A nanobody against a Dabb family protein

The starting design was a 118-residue nanobody, modelled against the helices and a neighbouring strand of a Dabb family protein from Desulfomicrobiaceae.

Target: MIGHIVMWTLKPEVDGKSAAENAAVMKSMLDALPTAIDVIQDFHVSTRMMATNMEVEVLLFSTFATEEDLDAYQRHPEHQKCVDFIRSVVASRKFVDYHF

Starting nanobody: EVQLVESGGGLVQPGGSLRLSCTASGMLPEDNVMGWYRQAPGNQRELAATITTGGYTIYADSVKGRFTISRDKNTVYLQMNSLKPEDTAVYYCHLLQPDRGFRVLKYWGQGTQVTVSS

Co-folded model of the target and the binder:
Amino acid sequence: MIGHIVMWTLKPEVDGKSAAENAAVMKSMLDALPTAIDVIQDFHVSTRMMATNMEVEVLLFSTFATEEDLDAYQRHPEHQKCVDFIRSVVASRKFVDYHF
Amino acid sequence: EVQLVESGGGLVQPGGSLRLSCTASGMLPEDNVMGWYRQAPGNQRELAATITTGGYTIYADSVKGRFTISRDKNTVYLQMNSLKPEDTAVYYCHLLQPDRGFRVLKYWGQGTQVTVSS
């Protein structure tokens, strides 16, 4: 089993949209991925941080059966569409991939 | 318990139009994903279109430009225009929502038949 956790901070504003507005768009796009990408097992996107010692505006928690499945997820065309948007609005990205 | 009720299937000539609807009832989280899969005889069920509560959509390449998905709260609609014989399938409404343990829960309707034949 593979866990994949990603944390993003966003630019304060892009093309007149705030970080909060872009975080909502990110969540909407990411939430659709399990309908198109069969290798996803657990999947949760949050924009509502309760407490953190980091500047985090969007959090993804996901799980996959194998490293091959994680790679298939990352290469999937629908995931790449999300990556294209995220790159336009992201200030920083941190991630952890782990075995469990 | 979540239930999905589909309607709008039928027989139509090539080039015709149909509109499918599906209403989800029961306890639904604020953020969910609804849409349509289809299954032709002898094939696996495939995604046709999906829409999030935030309005983001995904379409299969085979239906882009001809099908339009929309939603009003817990009712999802699929407008199918310029129908082709290849669109003949059972169309299943689906709902996708996270559970409390972050597992993705998938719910399916009973299916509605769409037949495109001259």

Numbering is sequential along each chain. The nanobody's CDR1, CDR2 and framework covered the target's helical stretch from K27 to A36, while CDR3 reached the strand around the target's F43. The nanobody's E30, D31 and R103 formed salt bridges with the target's R48, K27 and D42, respectively.

All structures and binding effects here are model predictions, not experimental findings. In each round, a script made mutations in the template, the best design so far.

Round 1. Y56→G and I58→N changed CDR2, where Y56 lay against the target's S28, M29 and A32, and I58 against its A32, A36 and E78. The predicted interface was far worse than the template's. No reliable pose emerged, probably because the pair stripped away much of the nonpolar surface covering the helix.

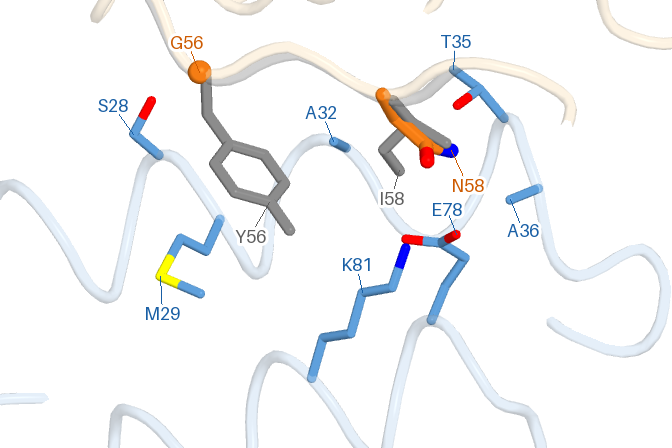
Y56→G and I58→N laid onto the earlier pose, with old side chains gray, new ones orange, and target residues including S28, M29, A32 and A36 blue. Only one of the repeated predictions is pictured each time, with dashes for its possible hydrogen bonds; the text counts only contacts that most of the models share.

Round 2. D99→S and V104→I changed CDR3. D99 had no lasting contact, while V104 rested on the target's P34 and F43. With these adopted, the target was predicted to be held more tightly, and this became the template. I104 kept both partners and S99 stayed clear, while the nanobody's R103 lost its salt bridge. Isoleucine's extra carbon may have filled the nonpolar patch better, though neither mutation was tested alone.

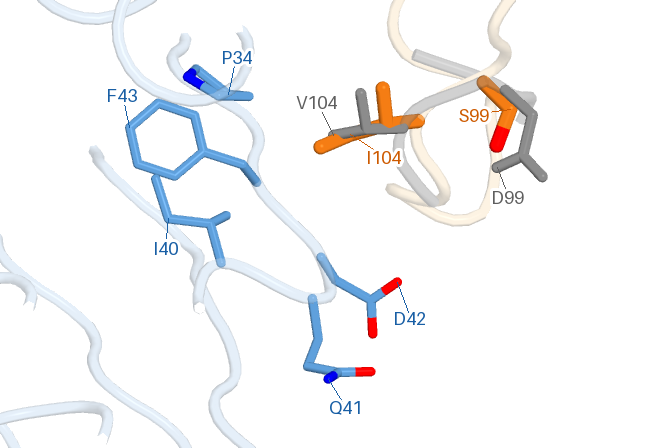
V104→I and D99→S, with the target's P34, I40 and F43.

Round 3. V33→L replaced a contact with the target's D31 and T35, and Y56→L replaced the ring over its S28, M29 and A32. With both in place, the target was engaged far worse in the model. The nanobody found no dependable placement. Leucine may have been too bulky at 33, a poor substitute for a flat ring at 56, or both.

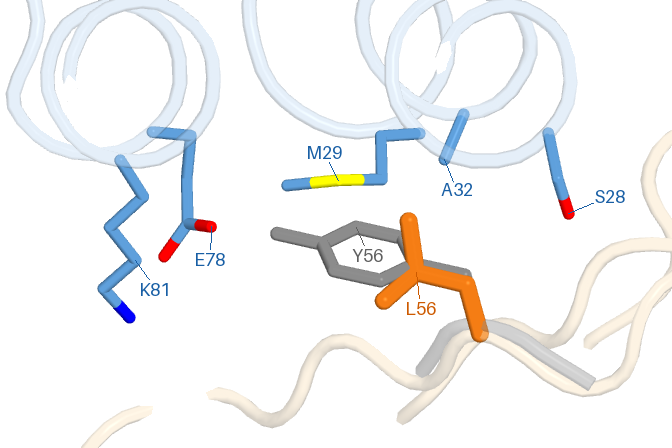
Y56→L laid onto the earlier pose, with the target's S28, M29 and A32.

Round 4. T50→K came with F102→L. T50 sat against the target's T35, while F102 touched its H44 and F61 and made a backbone hydrogen bond with its F43. The prediction flagged this pair as much looser than the template. The pose became uncertain. A long, charged lysine may not fit beside T35, and leucine may cover less than the ring did.

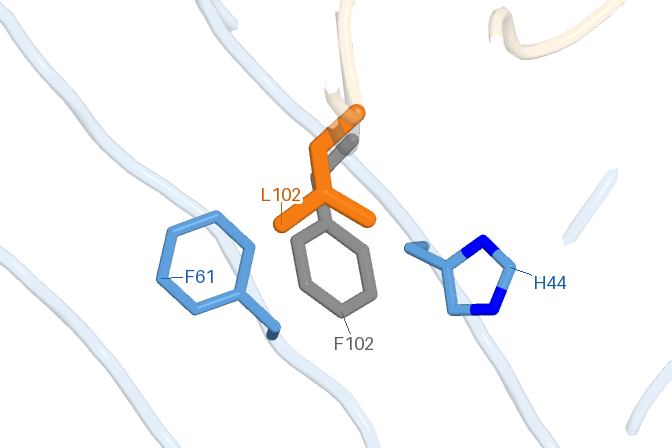
F102→L, with the target's H44 and F61.

Round 5. V33→F altered the residue against the target's D31 and T35, and I104→V shortened the one on its P34 and F43. The computed interface was far worse than the template's, with no convincing pose. Since valine at 104 had worked in the starting design, crowding by phenylalanine at 33 was the likelier cause.

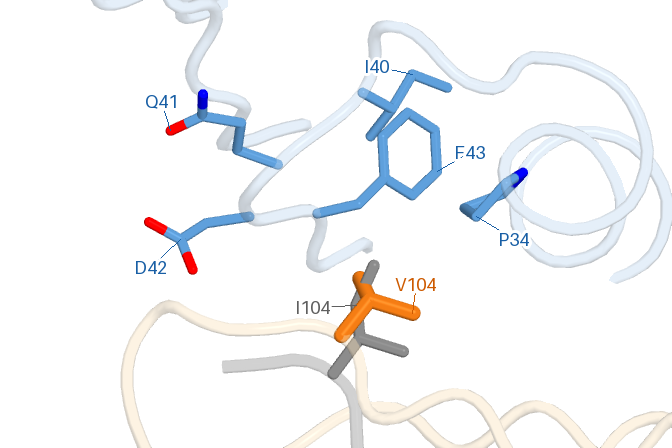
I104→V, with the target's P34, I40 and F43.

Round 6. D31→Y replaced the nanobody's salt-bridge partner for the target's K27. T52→H replaced a residue that hydrogen-bonded to the target's S28 and touched its A32. The target was expected to be held more weakly. Y31 lay against K27, and H52 touched S28 and hydrogen-bonded to the target's D31, but the nanobody's V33 and I58 each lost a contact. The larger side chains may have shifted the loops.

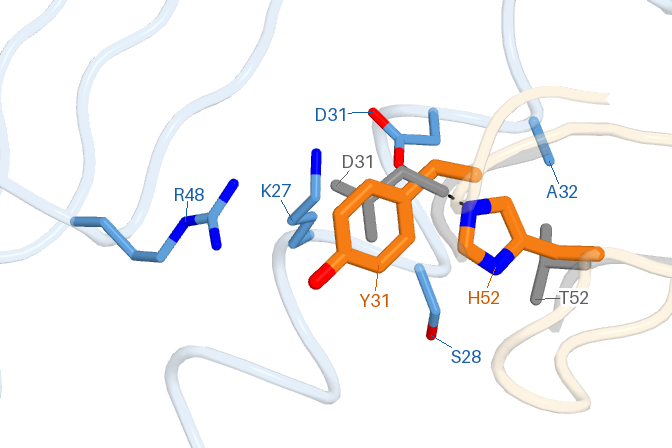
T52→H and D31→Y, with the target's K27, S28, D31 and A32.

Round 7. D31→S changed the same partner of the target's K27, and P98→T changed a residue that only grazed its H44. The modelled variant engaged the target about as well as the template, which was kept. Both new residues made only faint contact. Elsewhere in the nanobody, T50 gained a hydrogen bond to the target's T35 and I104 reached its I40, while V33 lost a contact. The salt bridge seemed dispensable, or its loss was offset.

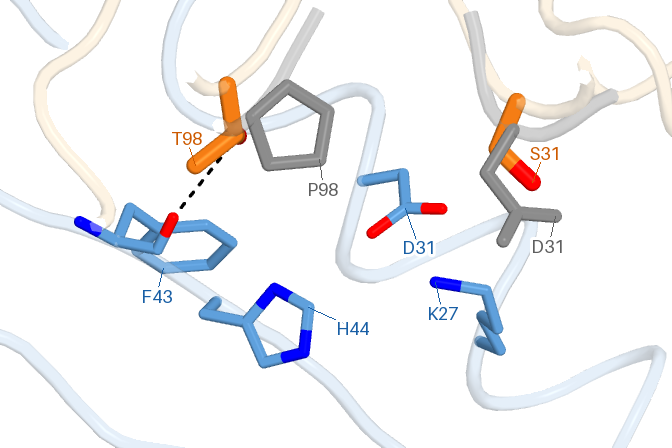
D31→S and P98→T, with the target's K27, D31, F43 and H44.

Round 8. T53→S changed a residue with no lasting contact, and P98→I changed the proline skimming the target's H44. The pair was predicted to be tighter and became the template. S53 stayed clear, but I98 settled on the target's F43, and the nanobody's I104 gained the target's I40 and Q41. Its V33 and I58 each gave up a contact. Better nonpolar cover of F43 was the plausible reason, although the serine may have contributed.

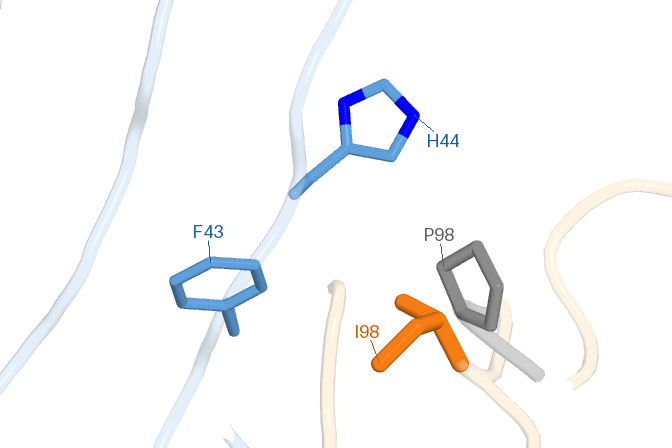
P98→I, with the target's F43 and H44.

Round 9. N32→F and V33→T changed CDR1, where N32 had no regular partner and V33 leaned on the target's T35. The predicted interface was better than the template's, and both were carried forward. F32 made no lasting contact, T33 only brushed the target's D31 and T35, and the nanobody's T52 gained a hydrogen bond to the backbone of the target's S28. These contacts did not clearly explain the gain; loop shape may have mattered.

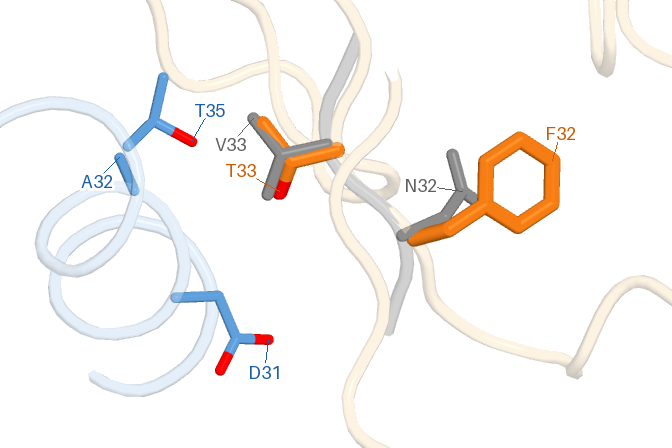
V33→T and N32→F, with the target's D31, A32 and T35.

Round 10. G54→D changed a residue just touching the target's S28, and L96→Y one resting on its P34 and T35. The target was predicted to be held far more weakly. D54 stayed marginal. Y96 kept P34 and hydrogen-bonded to the backbone of the target's D31, but left T35. The nanobody's D31 salt bridge, T52's bond to the target backbone and I98's contact all disappeared, suggesting that the larger ring disturbed the fit.

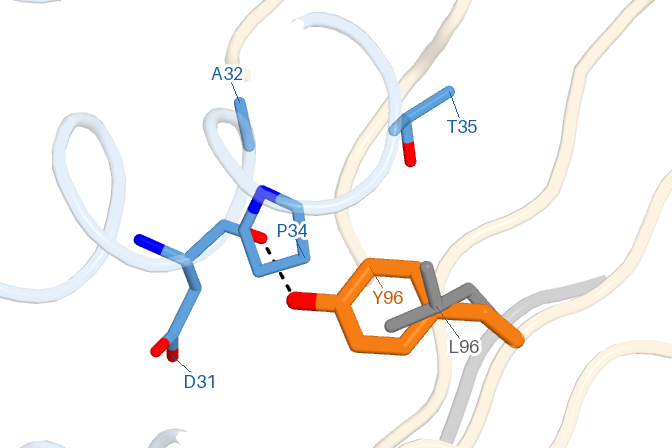
L96→Y, with the target's D31, P34 and T35.

Round 11. G101→F changed a CDR3 residue with no lasting contact, and K106→H one that grazed the target's P34 and D38. In the model, the target was engaged about as well as by the template, which stayed. Neither new residue made steady contact, so the added rings probably had little to work with.

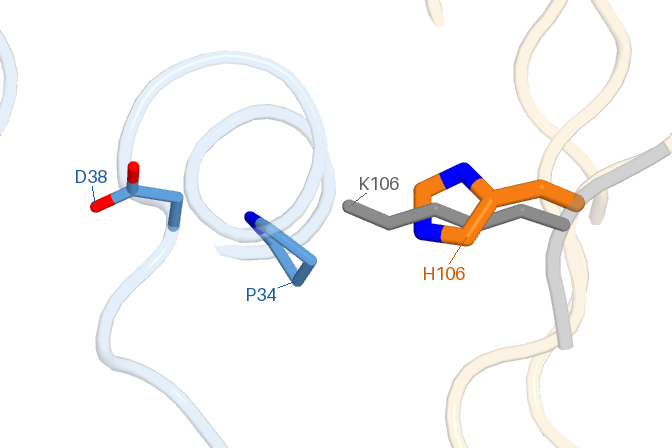
K106→H, with the target's P34 and D38.

Round 12. R100→S, at a position without a regular partner, accompanied K106→H, again at the fringe of the target's P34 and D38. Predicted binding was practically indistinguishable from the template's, and neither was kept. Both new residues stayed clear of the target, suggesting that these positive charges contributed little.

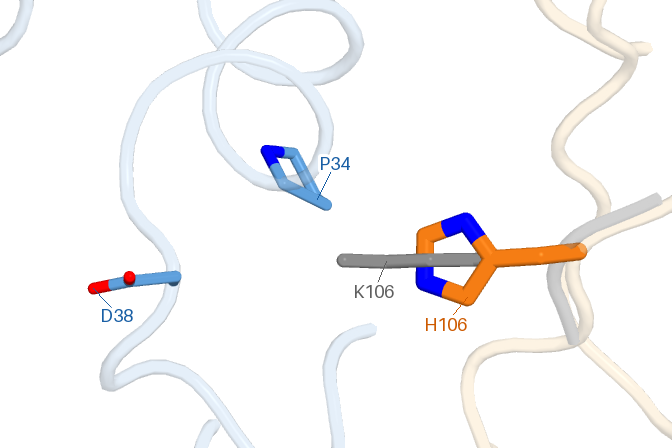
K106→H, with the target's P34 and D38.

Round 13. I98→S replaced the side chain on the target's F43, and R103→N one that now barely reached its D42. The computed interface was worse than the template's. S98 hydrogen-bonded to F43's backbone, N103 stayed marginal, and the nanobody's I104 picked up D42. The new bond apparently did not repay the lost nonpolar packing.

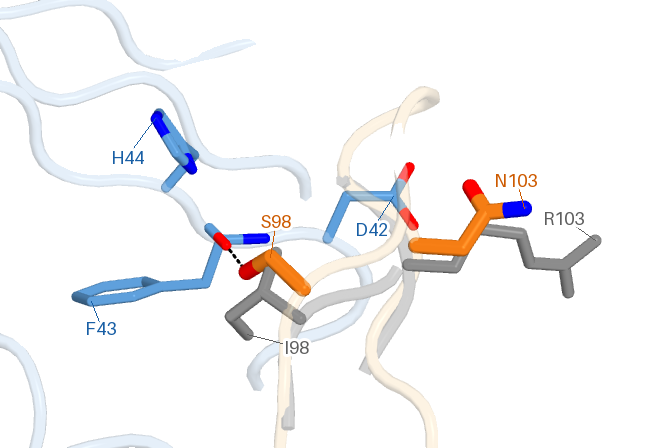
I98→S and R103→N, with the target's D42, F43 and H44.

Round 14. I98→R changed the same contact with the target's F43, and S99→D restored the original aspartate at a position without a steady partner. The target was expected to be held more weakly. R98 hydrogen-bonded to F43's backbone and D99 stayed clear. The nanobody's I104 lost the target's I40 but gained a backbone bond with its Q41. Again, lost packing at 98 was a plausible cause, though the returning charge at 99 may have mattered.

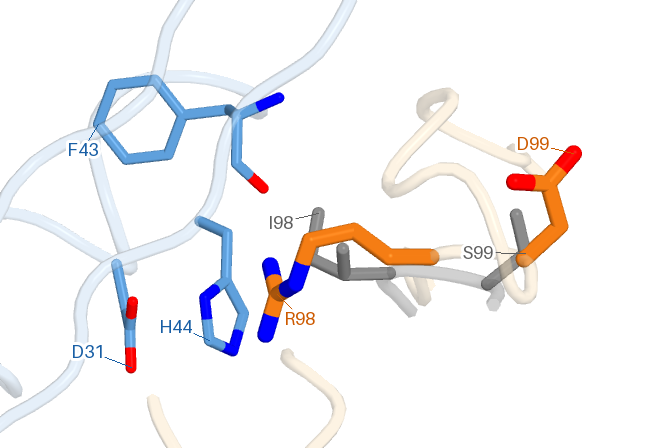
I98→R and S99→D, with the target's D31, F43 and H44.

Round 15. Y56→M replaced the ring over the target's S28, M29 and A32, and I104→N the side chain against its P34, I40, Q41 and F43. The modelled variant engaged the target far worse than the template. No reliable pose remained. A flexible chain in place of a ring and a polar amide on a nonpolar patch probably weakened two anchors at once.

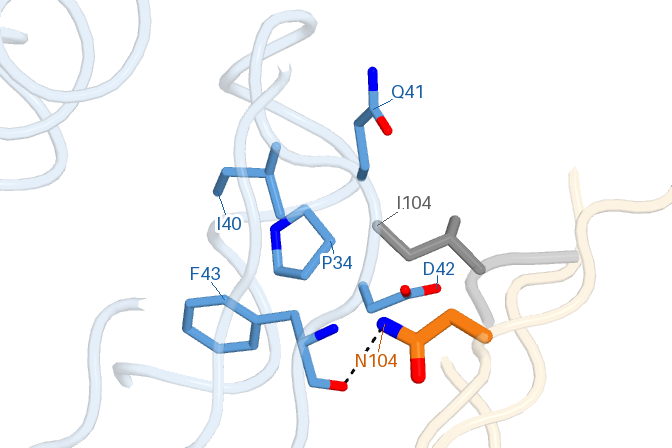
I104→N, with the target's P34, I40, Q41 and F43.

Round 16. T50→S trimmed the residue against the target's T35, and G55→A enlarged one skimming its S28. The prediction put this pair about level with the template, which was retained. S50 still touched T35 and added a hydrogen bond, A55 stayed marginal, and the nanobody's T52 lost its bond to the target backbone. Small side chains seemed to fit both places.

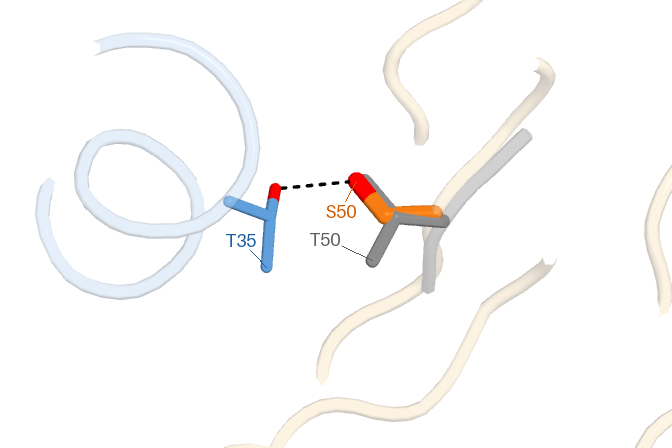
T50→S, with the target's T35.

Round 17. G55→T changed the glycine beside the target's S28, and Y56→I the tyrosine covering its S28, M29 and A32. The predicted interface was far worse than the template's, with no trustworthy pose. All four replacements of Y56 had ended this way, which suggested that the tyrosine mattered, although each came with a second mutation.

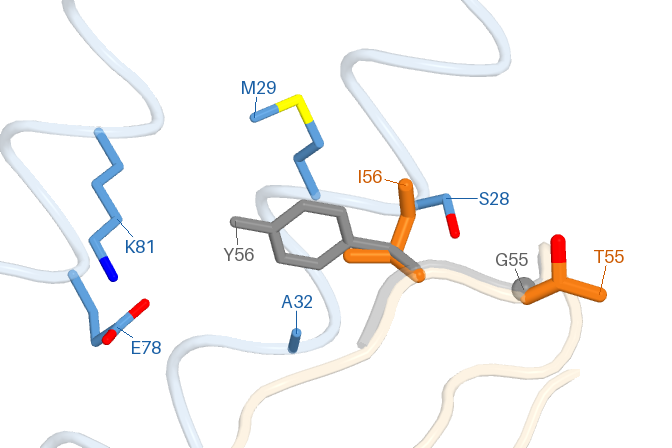
Y56→I and G55→T, with the target's S28, M29 and A32.

Round 18. G55→N changed that lightly touching glycine again, and L96→G removed the side chain on the target's P34 and T35. The target was predicted to be held far more weakly. N55 stayed marginal and G96 lost contact. The nanobody's H94 reached T35, but its D31 salt bridge and T52's bond to the target backbone were gone. With tyrosine also faring badly, position 96 appeared to need a nonpolar side chain of about leucine's size.

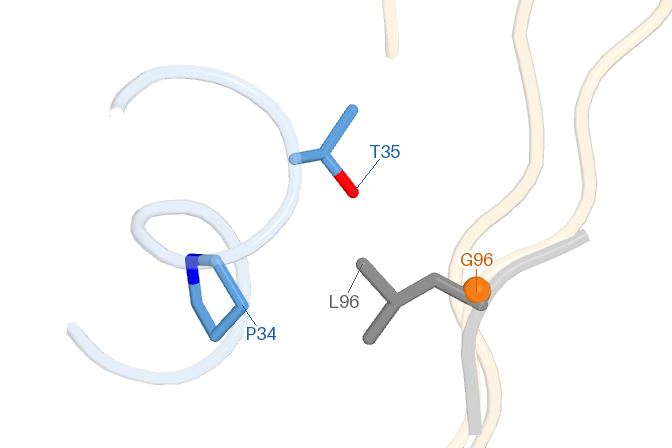
L96→G, with the target's P34 and T35.

The best design was the template from round 9, carrying N32→F, V33→T, T53→S, P98→I, D99→S and V104→I. It was predicted to bind far better than the start, with a confidently modelled interface.

Final nanobody: EVQLVESGGGLVQPGGSLRLSCTASGMLPEDFTMGWYRQAPGNQRELAATITSGGYTIYADSVKGRFTISRDKNTVYLQMNSLKPEDTAVYYCHLLQISRGFRILKYWGQGTQVTVSS

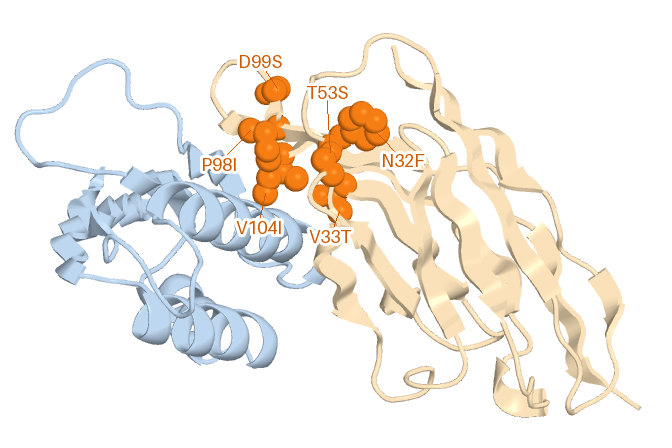
The final complex, with the target pale blue, the nanobody pale orange and side chains that differ from the start as orange spheres.

For this target, the predictions favored close, largely nonpolar cover of two neighbouring patches. On the helix, that meant the nanobody's Y56 over the target's S28, M29 and A32, I58 alongside, and L96 on the target's P34 and T35. On the strand, it meant isoleucines at nanobody positions 98 and 104 against the target's F43, with F102 on its H44 and F61. Compact side chains suited nanobody positions 33, 50 and 52. The nanobody's E30 and D31 kept their salt bridges, though D31 seemed replaceable, and positions 100, 101 and 106 tolerated change.

Because mutations came in pairs, these preferences are inferences. The predictions argued against replacing Y56, adding bulk at 33, 50 or 52, greatly resizing 96, or trading nonpolar packing at 98 and 104 for polar side chains, even ones that gained a hydrogen bond.